# Fitting a minibinder to the sheet of a PAS domain protein

A tyrosine sits in the middle of this site, on a β-strand of a PAS domain-containing protein from Rhodospirillales. The starting design, a 64-residue minibinder, meets it with both a short strand and a helix. The structures and binding changes described here all come from computation, with nothing measured.

Target: MPERPPAARADFPVESLTPWIGHIQIVERIGDGDSVRHRVRLVGTRIVYYEGRDNTGKFLDDVIPMDQRDELLEPYRRCADSRAPVYTSFYNCSEAAISSQLERLILPLAADGKTIDQFLVAIYRAAT

Starting binder: MKKKNKTVTVDFSPLFGKKPEELPSGIVNSVAEAEKRKGINSKITKARRKLDKLALRYLLIVKR

That tyrosine is the target's Tyr87. The binder's strand pairs with the target's Tyr87 and Ser89, while its second helix lies across the target's Trp20, Leu105, Leu107 and Tyr124. All mutations are in the binder, and each variant is compared with the parent sequence, meaning the best design so far.

## The strand and the helix face

In simulations of the complex, the variant with Lys6→Met, Thr7→Leu, Val10→Arg and Lys50→Ser binds about as favorably as the parent sequence. Leu7 gains contact with the target's Thr88, but the binder's backbone hydrogen bonds to Tyr87 and Ser89 go. Ser50 loses the lysine's bond to the target's Pro19, and Met6 stays peripheral. Gains and losses may offset each other, and the parent stays.

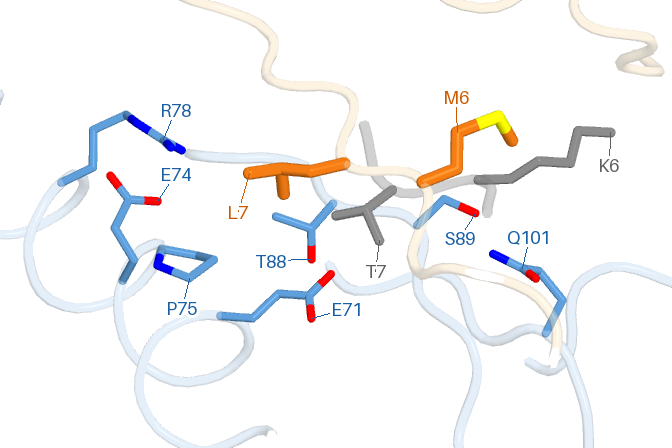
Thr7→Leu and Lys6→Met near the target's Thr88, Ser89 and Gln101, with old side chains gray, new ones orange and target residues blue. Here and below, any dashes link polar atoms that lie close in one sampled model; the description keeps to bonds found in a majority of the models.

After Lys2→Arg, Leu54→Phe, Tyr58→Ile and Ile61→Pro, the modelled interface is plausibly far less stable. No reliable complex emerges, so the old contacts are our only guide. Leu54 lies against the target's Trp20, Leu105 and Leu107, where phenylalanine may be too bulky. Tyr58 fills a pocket lined by the target's Ala7, Phe12, Pro85, Leu107 and Pro108. Proline could also disrupt the helix, so the blame cannot be assigned.

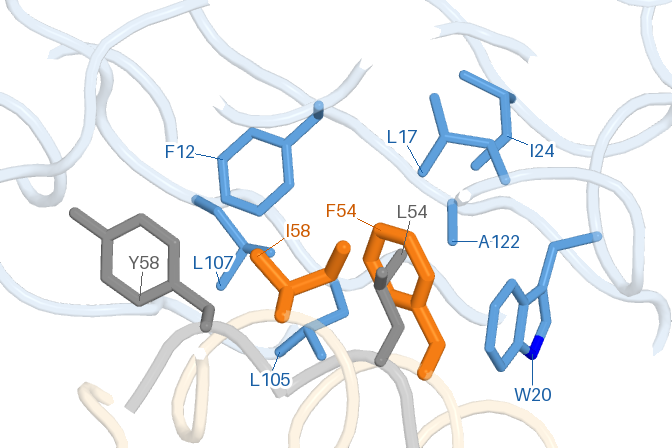
Leu54→Phe and Tyr58→Ile among the target's Phe12, Trp20, Leu105 and Leu107.

Ala47→Gln with Leu54→Lys is predicted to weaken binding sharply, leaving no dependable placement. Lysine would put a charge into the greasy patch that Leu54 covers, a likely cost. Glutamine might also crowd the target's Tyr124, which Ala47 touches.

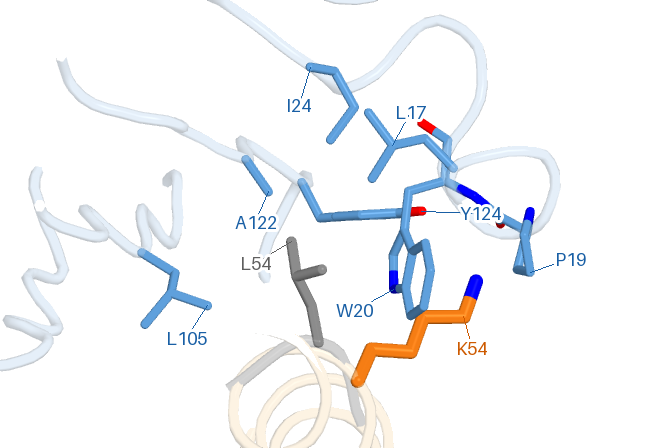
Leu54→Lys, laid onto the parent's pose, near the target's Trp20, Ile24 and Leu105.

Under Lys4→Asn, Phe16→Ile, Leu51→Pro and Val62→Ile, the interface is expected to become much weaker, and the binder finds no convincing position. My suspect is Leu51, which reaches the target's Tyr87, Glu103, Leu105, Ala122 and Tyr124. Proline would give up much of that reach and break the helix's hydrogen bonding, though the other mutations may contribute.

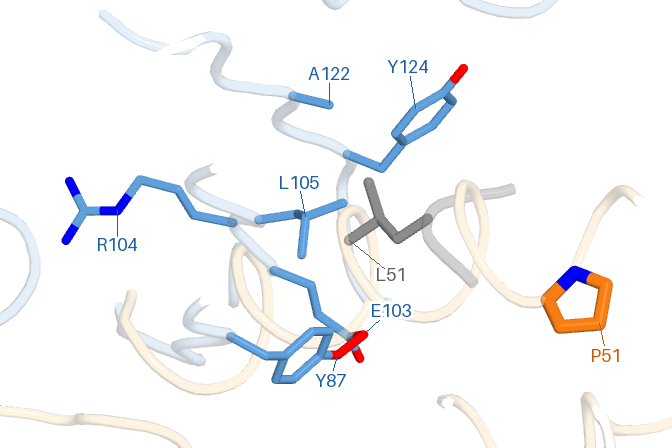
Leu51→Pro, laid onto the parent's pose, facing the target's Tyr87, Glu103, Leu105 and Tyr124.

## Both sides of the target's Pro85

The affinity of the Phe12→Ile, Val62→Asp variant is estimated to be close to that of the parent sequence, which stays. The binder's Phe12 rests on the target's Pro85 and Tyr87 and bonds to the Pro85 backbone, whereas isoleucine only grazes Tyr87. Asp62 lets go of the target's Arg4. The binder shifts and its Asp52 picks up a hydrogen bond to Tyr87, which may compensate.

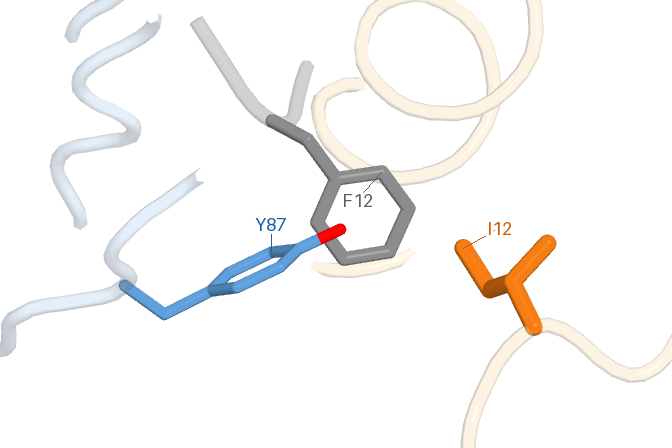
Phe12→Ile beside the target's Tyr87, with the old binder laid onto the new pose.

Simulated with the target, the variant carrying Val10→Met, Asp11→Met, Tyr58→Phe and Arg64→Gln binds about as well as the parent sequence and does not replace it. The binder shifts and loses strand pairing, and neither Met11 nor Gln64 holds a contact. Phe58 keeps the tyrosine's nonpolar neighbors without its hydrogen bonds to the backbone of the target's Ala7 and Pro108. I infer that the ring matters more than the hydroxyl.

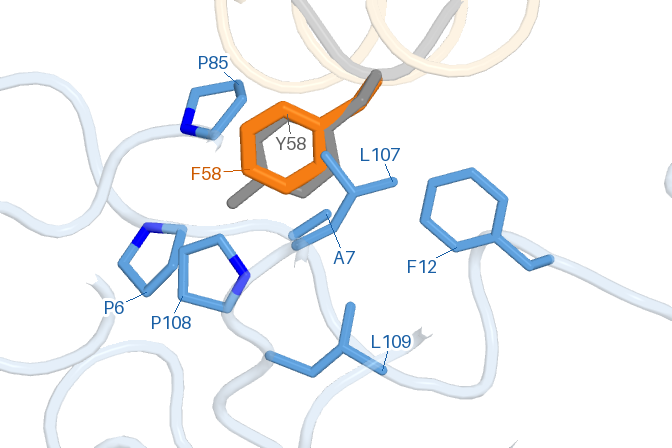
Tyr58→Phe among the target's Ala7, Phe12, Pro85, Leu107 and Pro108.

With Tyr58→Leu and Leu59→Arg, the computed interface is plausibly much less stable, and no credible complex forms. Leucine is hydrophobic but lacks the broad, flat face that seems to suit this pocket. Arginine also replaces a nonpolar contact with the target's Pro85, so either mutation could be responsible.

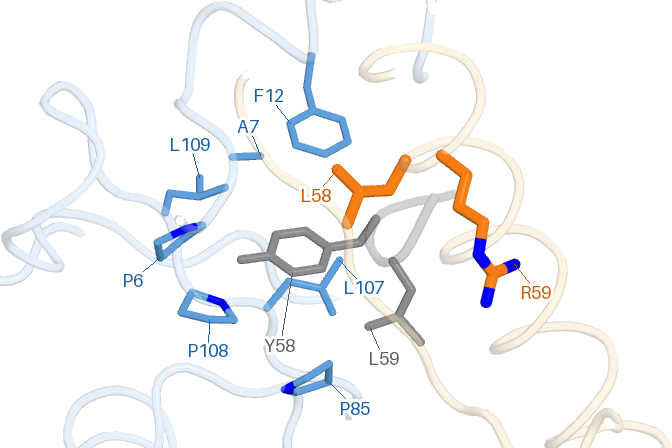
Tyr58→Leu and Leu59→Arg near the target's Phe12, Pro85 and Leu107.

Phe12→Ala with Ala55→Asp greatly weakens predicted binding, with no trustworthy structure to inspect. Alanine removes the ring that covers the target's Pro85 and Tyr87, while aspartate puts a charge against its Leu105. Since isoleucine is tolerated at position 12, losing the ring alone may not explain this.

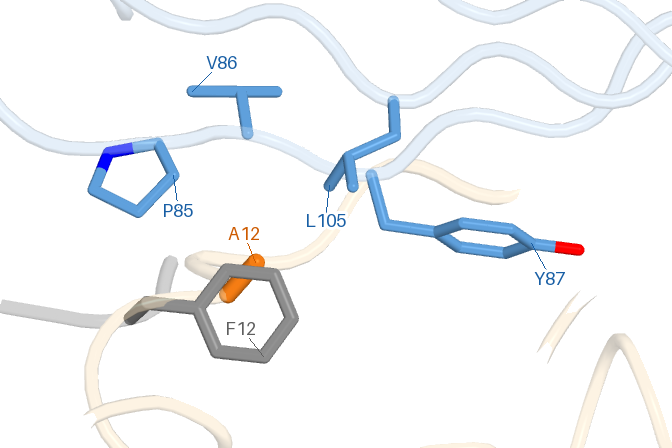
Phe12→Ala beside the target's Pro85, Tyr87 and Leu105.

## The loops around the target's Ser89

Under Thr7→Asn and Ser42→Arg, the interface is predicted to become stronger. Where threonine only brushes the target, Asn7 hydrogen-bonds to its Glu71 and Tyr91 backbone and lies against Ser89 and Phe90. Arg42 reaches the target's Ser89, whereas the serine it replaces has no lasting contact. Both plausibly suit this polar edge, and both carry forward into the new parent sequence.

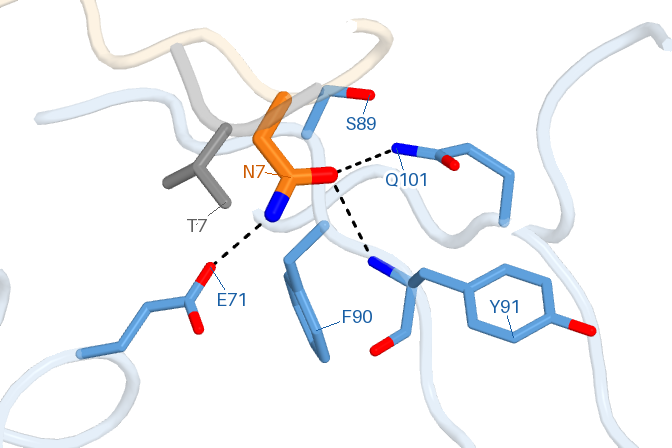
Thr7→Asn beside the target's Glu71, Ser89, Phe90 and Tyr91.

For Asn7→Phe, Val8→Met, Arg42→Glu and Arg57→Leu, estimated affinity is close to that of the parent sequence, which is kept. The binder shifts, and positions 7, 8 and 42 all disengage. Leu57 still touches the target's Phe12 and Trp20 but drops the bond to Ser16. The binder's Ile44 gains contact with the target's Gln101 and Glu103, yet the contacts don't really explain why so much loss costs so little.

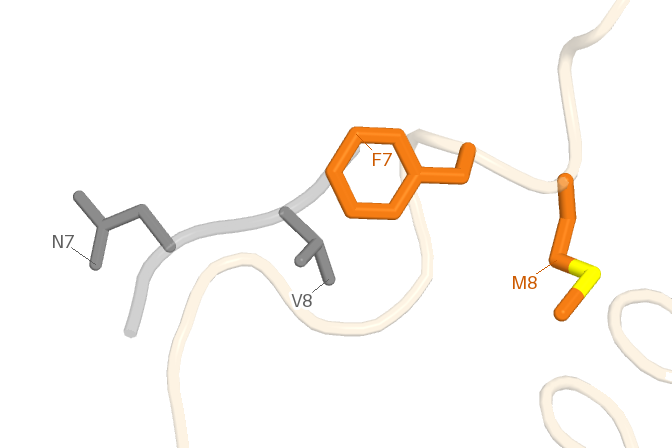
Asn7→Phe and Val8→Met, with the old binder laid onto the new pose and no target residue close enough to draw.

## The helix and its hydrophobic bed

In simulations, the Lys2→Val, Tyr58→Ile variant binds far less favorably than the parent sequence and has no reliable binding mode. Lys2 only skims the target's Tyr91, so Tyr58 is the likelier cause. Isoleucine probably cannot span the pocket from the target's Ala7 to Leu107 as an aromatic ring does.

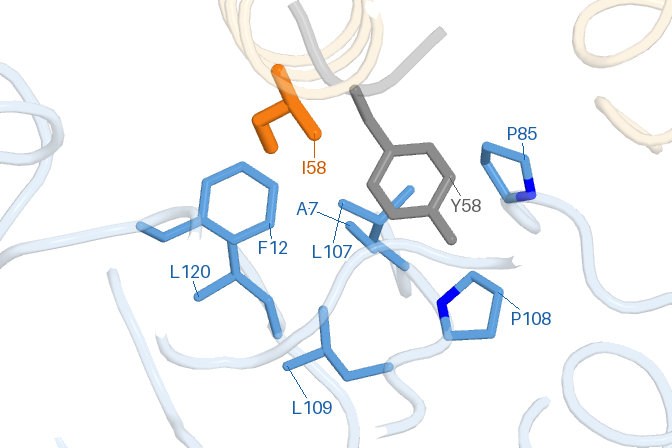
Tyr58→Ile among the target's Ala7, Phe12, Pro85 and Leu107.

After Thr9→Met, Arg48→Asn, Leu51→His and Tyr58→Pro, the predicted interface is plausibly far less stable, with no well-defined complex. Thr9 has little contact to lose. However, Asn48 cannot keep the arginine's salt bridge to the target's Glu103, His51 brings polarity into a largely nonpolar contact, and Pro58 removes the ring while straining the helix. Their effects cannot be separated.

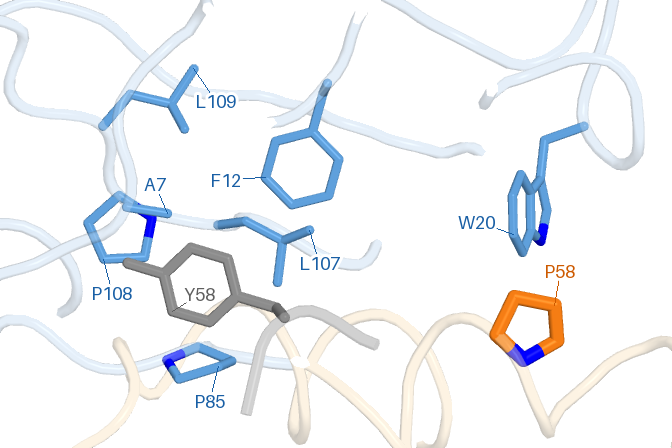
Tyr58→Pro, laid onto the parent's pose, near the target's Phe12, Pro85, Leu107 and Pro108.

Lys53→Glu with Leu54→Ile has essentially no effect on predicted binding, so the parent stays. Ile54 keeps the target's Trp20 and Leu107 and trades Leu105 for Leu120, while Glu53 settles more closely against Trp20 than the lysine does. This patch seems to accept another aliphatic side chain of the same size.

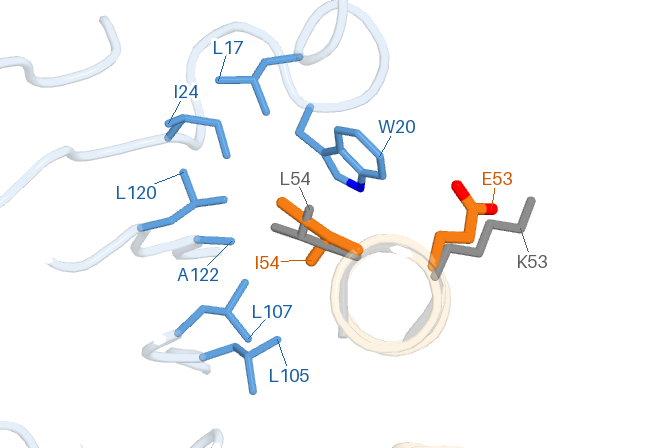
Leu54→Ile and Lys53→Glu near the target's Trp20, Leu105, Leu107 and Leu120.

Under Lys2→Thr, Phe12→His, Phe16→Met and Leu54→Asp, the interface is expected to become much weaker, and the binder cannot be placed with confidence. Burying aspartate among the target's Trp20, Leu105 and Leu107 is probably costly, echoing the lysine variant. The mutations at 12 and 16 also alter the cover over the target's Pro85 and may add to the loss.

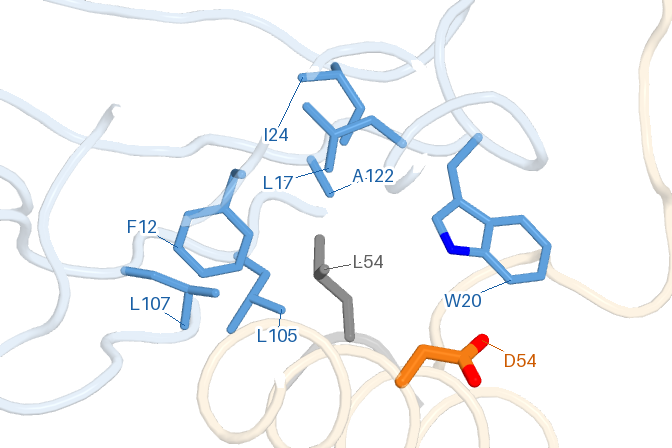
Leu54→Asp among the target's Trp20, Ile24, Leu105 and Leu107.

## The loops flanking the binder's strand

The affinity of the variant with Asn7→Thr, Phe16→Lys, Pro24→Glu and Lys50→Gln is estimated to be far higher than that of the parent sequence, and the whole set carries forward. Phe16 offers only nonpolar contact with the target's Ala84 and Pro85. Lys16 keeps Ala84, forms a salt bridge with the target's Glu3 and bonds to the backbone of Ser82 and Arg83, whose carbonyls would suit its positive tip.

Thr7 restores the starting residue while keeping the bond to the target's Glu71, Gln50 preserves the lysine's contacts, and Glu24 makes no lasting contact. The binder's Asp11 gains a bond to the target's Ser82, while its Arg48 loses its bonds to Tyr87 and Glu103. Lys16 is the most tempting explanation, but no variant isolates it.

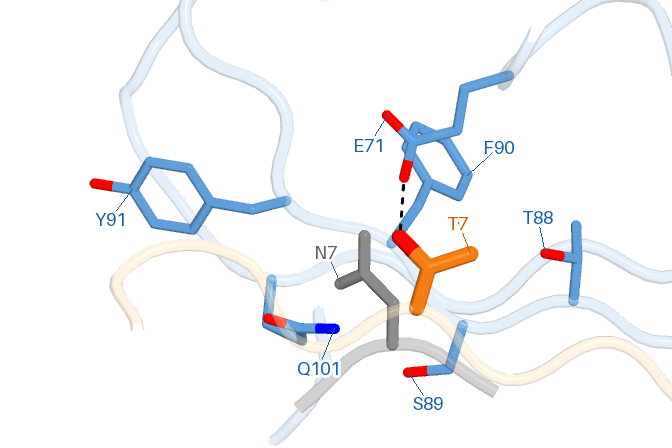
Asn7→Thr beside the target's Glu71, Ser89 and Tyr91.

In simulations, the Phe12→Tyr, Arg64→Glu variant binds as favorably as the parent sequence, which is retained. Tyr12 keeps the phenylalanine's contacts and also reaches the target's Leu105. Glu64 adds a backbone hydrogen bond to the target's Arg4, which the arginine only grazes. These additions bring no clear predicted gain.

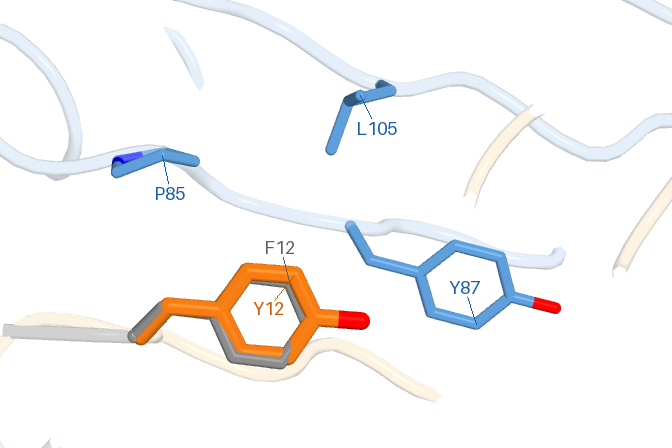
Phe12→Tyr against the target's Pro85, Tyr87 and Leu105.

## The whole interface

The best design overall differs from the start by Phe16→Lys, Pro24→Glu, Ser42→Arg and Lys50→Gln. It is predicted to bind far better than the starting design, with a confidently modelled interface.

Final binder: MKKKNKTVTVDFSPLKGKKPEELESGIVNSVAEAEKRKGINRKITKARRQLDKLALRYLLIVKR

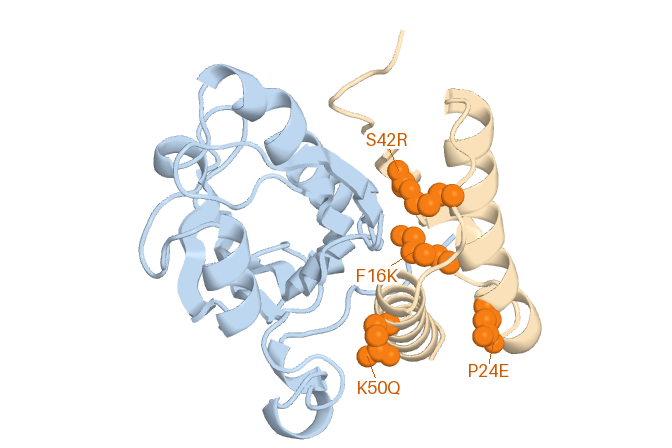
The final complex, with the target pale blue, the binder pale orange and side chains that differ from the start as orange spheres.

The predictions favor a helix with a hydrophobic face. Keep the binder's Leu51 over the target's Tyr87 and Leu105, leucine or isoleucine at 54 against Trp20 and Leu107, and tyrosine or phenylalanine at 58 in the pocket by Pro85 and Pro108. Position 12 takes a sizeable side chain, with phenylalanine, tyrosine and isoleucine all tolerated.

Around that core, they favor strand pairing through binder residues 8 to 12, although some variants lose part of it at little predicted cost. Polar residues appear to suit the rim: threonine or asparagine at 7 for the target's Glu71, arginine at 42 for its Ser89, and lysine at 16 for its Glu3 and the backbone of Ser82 and Arg83.

They disfavor charge at 54 or 55, proline in the binding helix and non-aromatic residues at 58. Every variant combines mutations, so these preferences are inferences, best supported where the pattern recurs, at 54 and 58.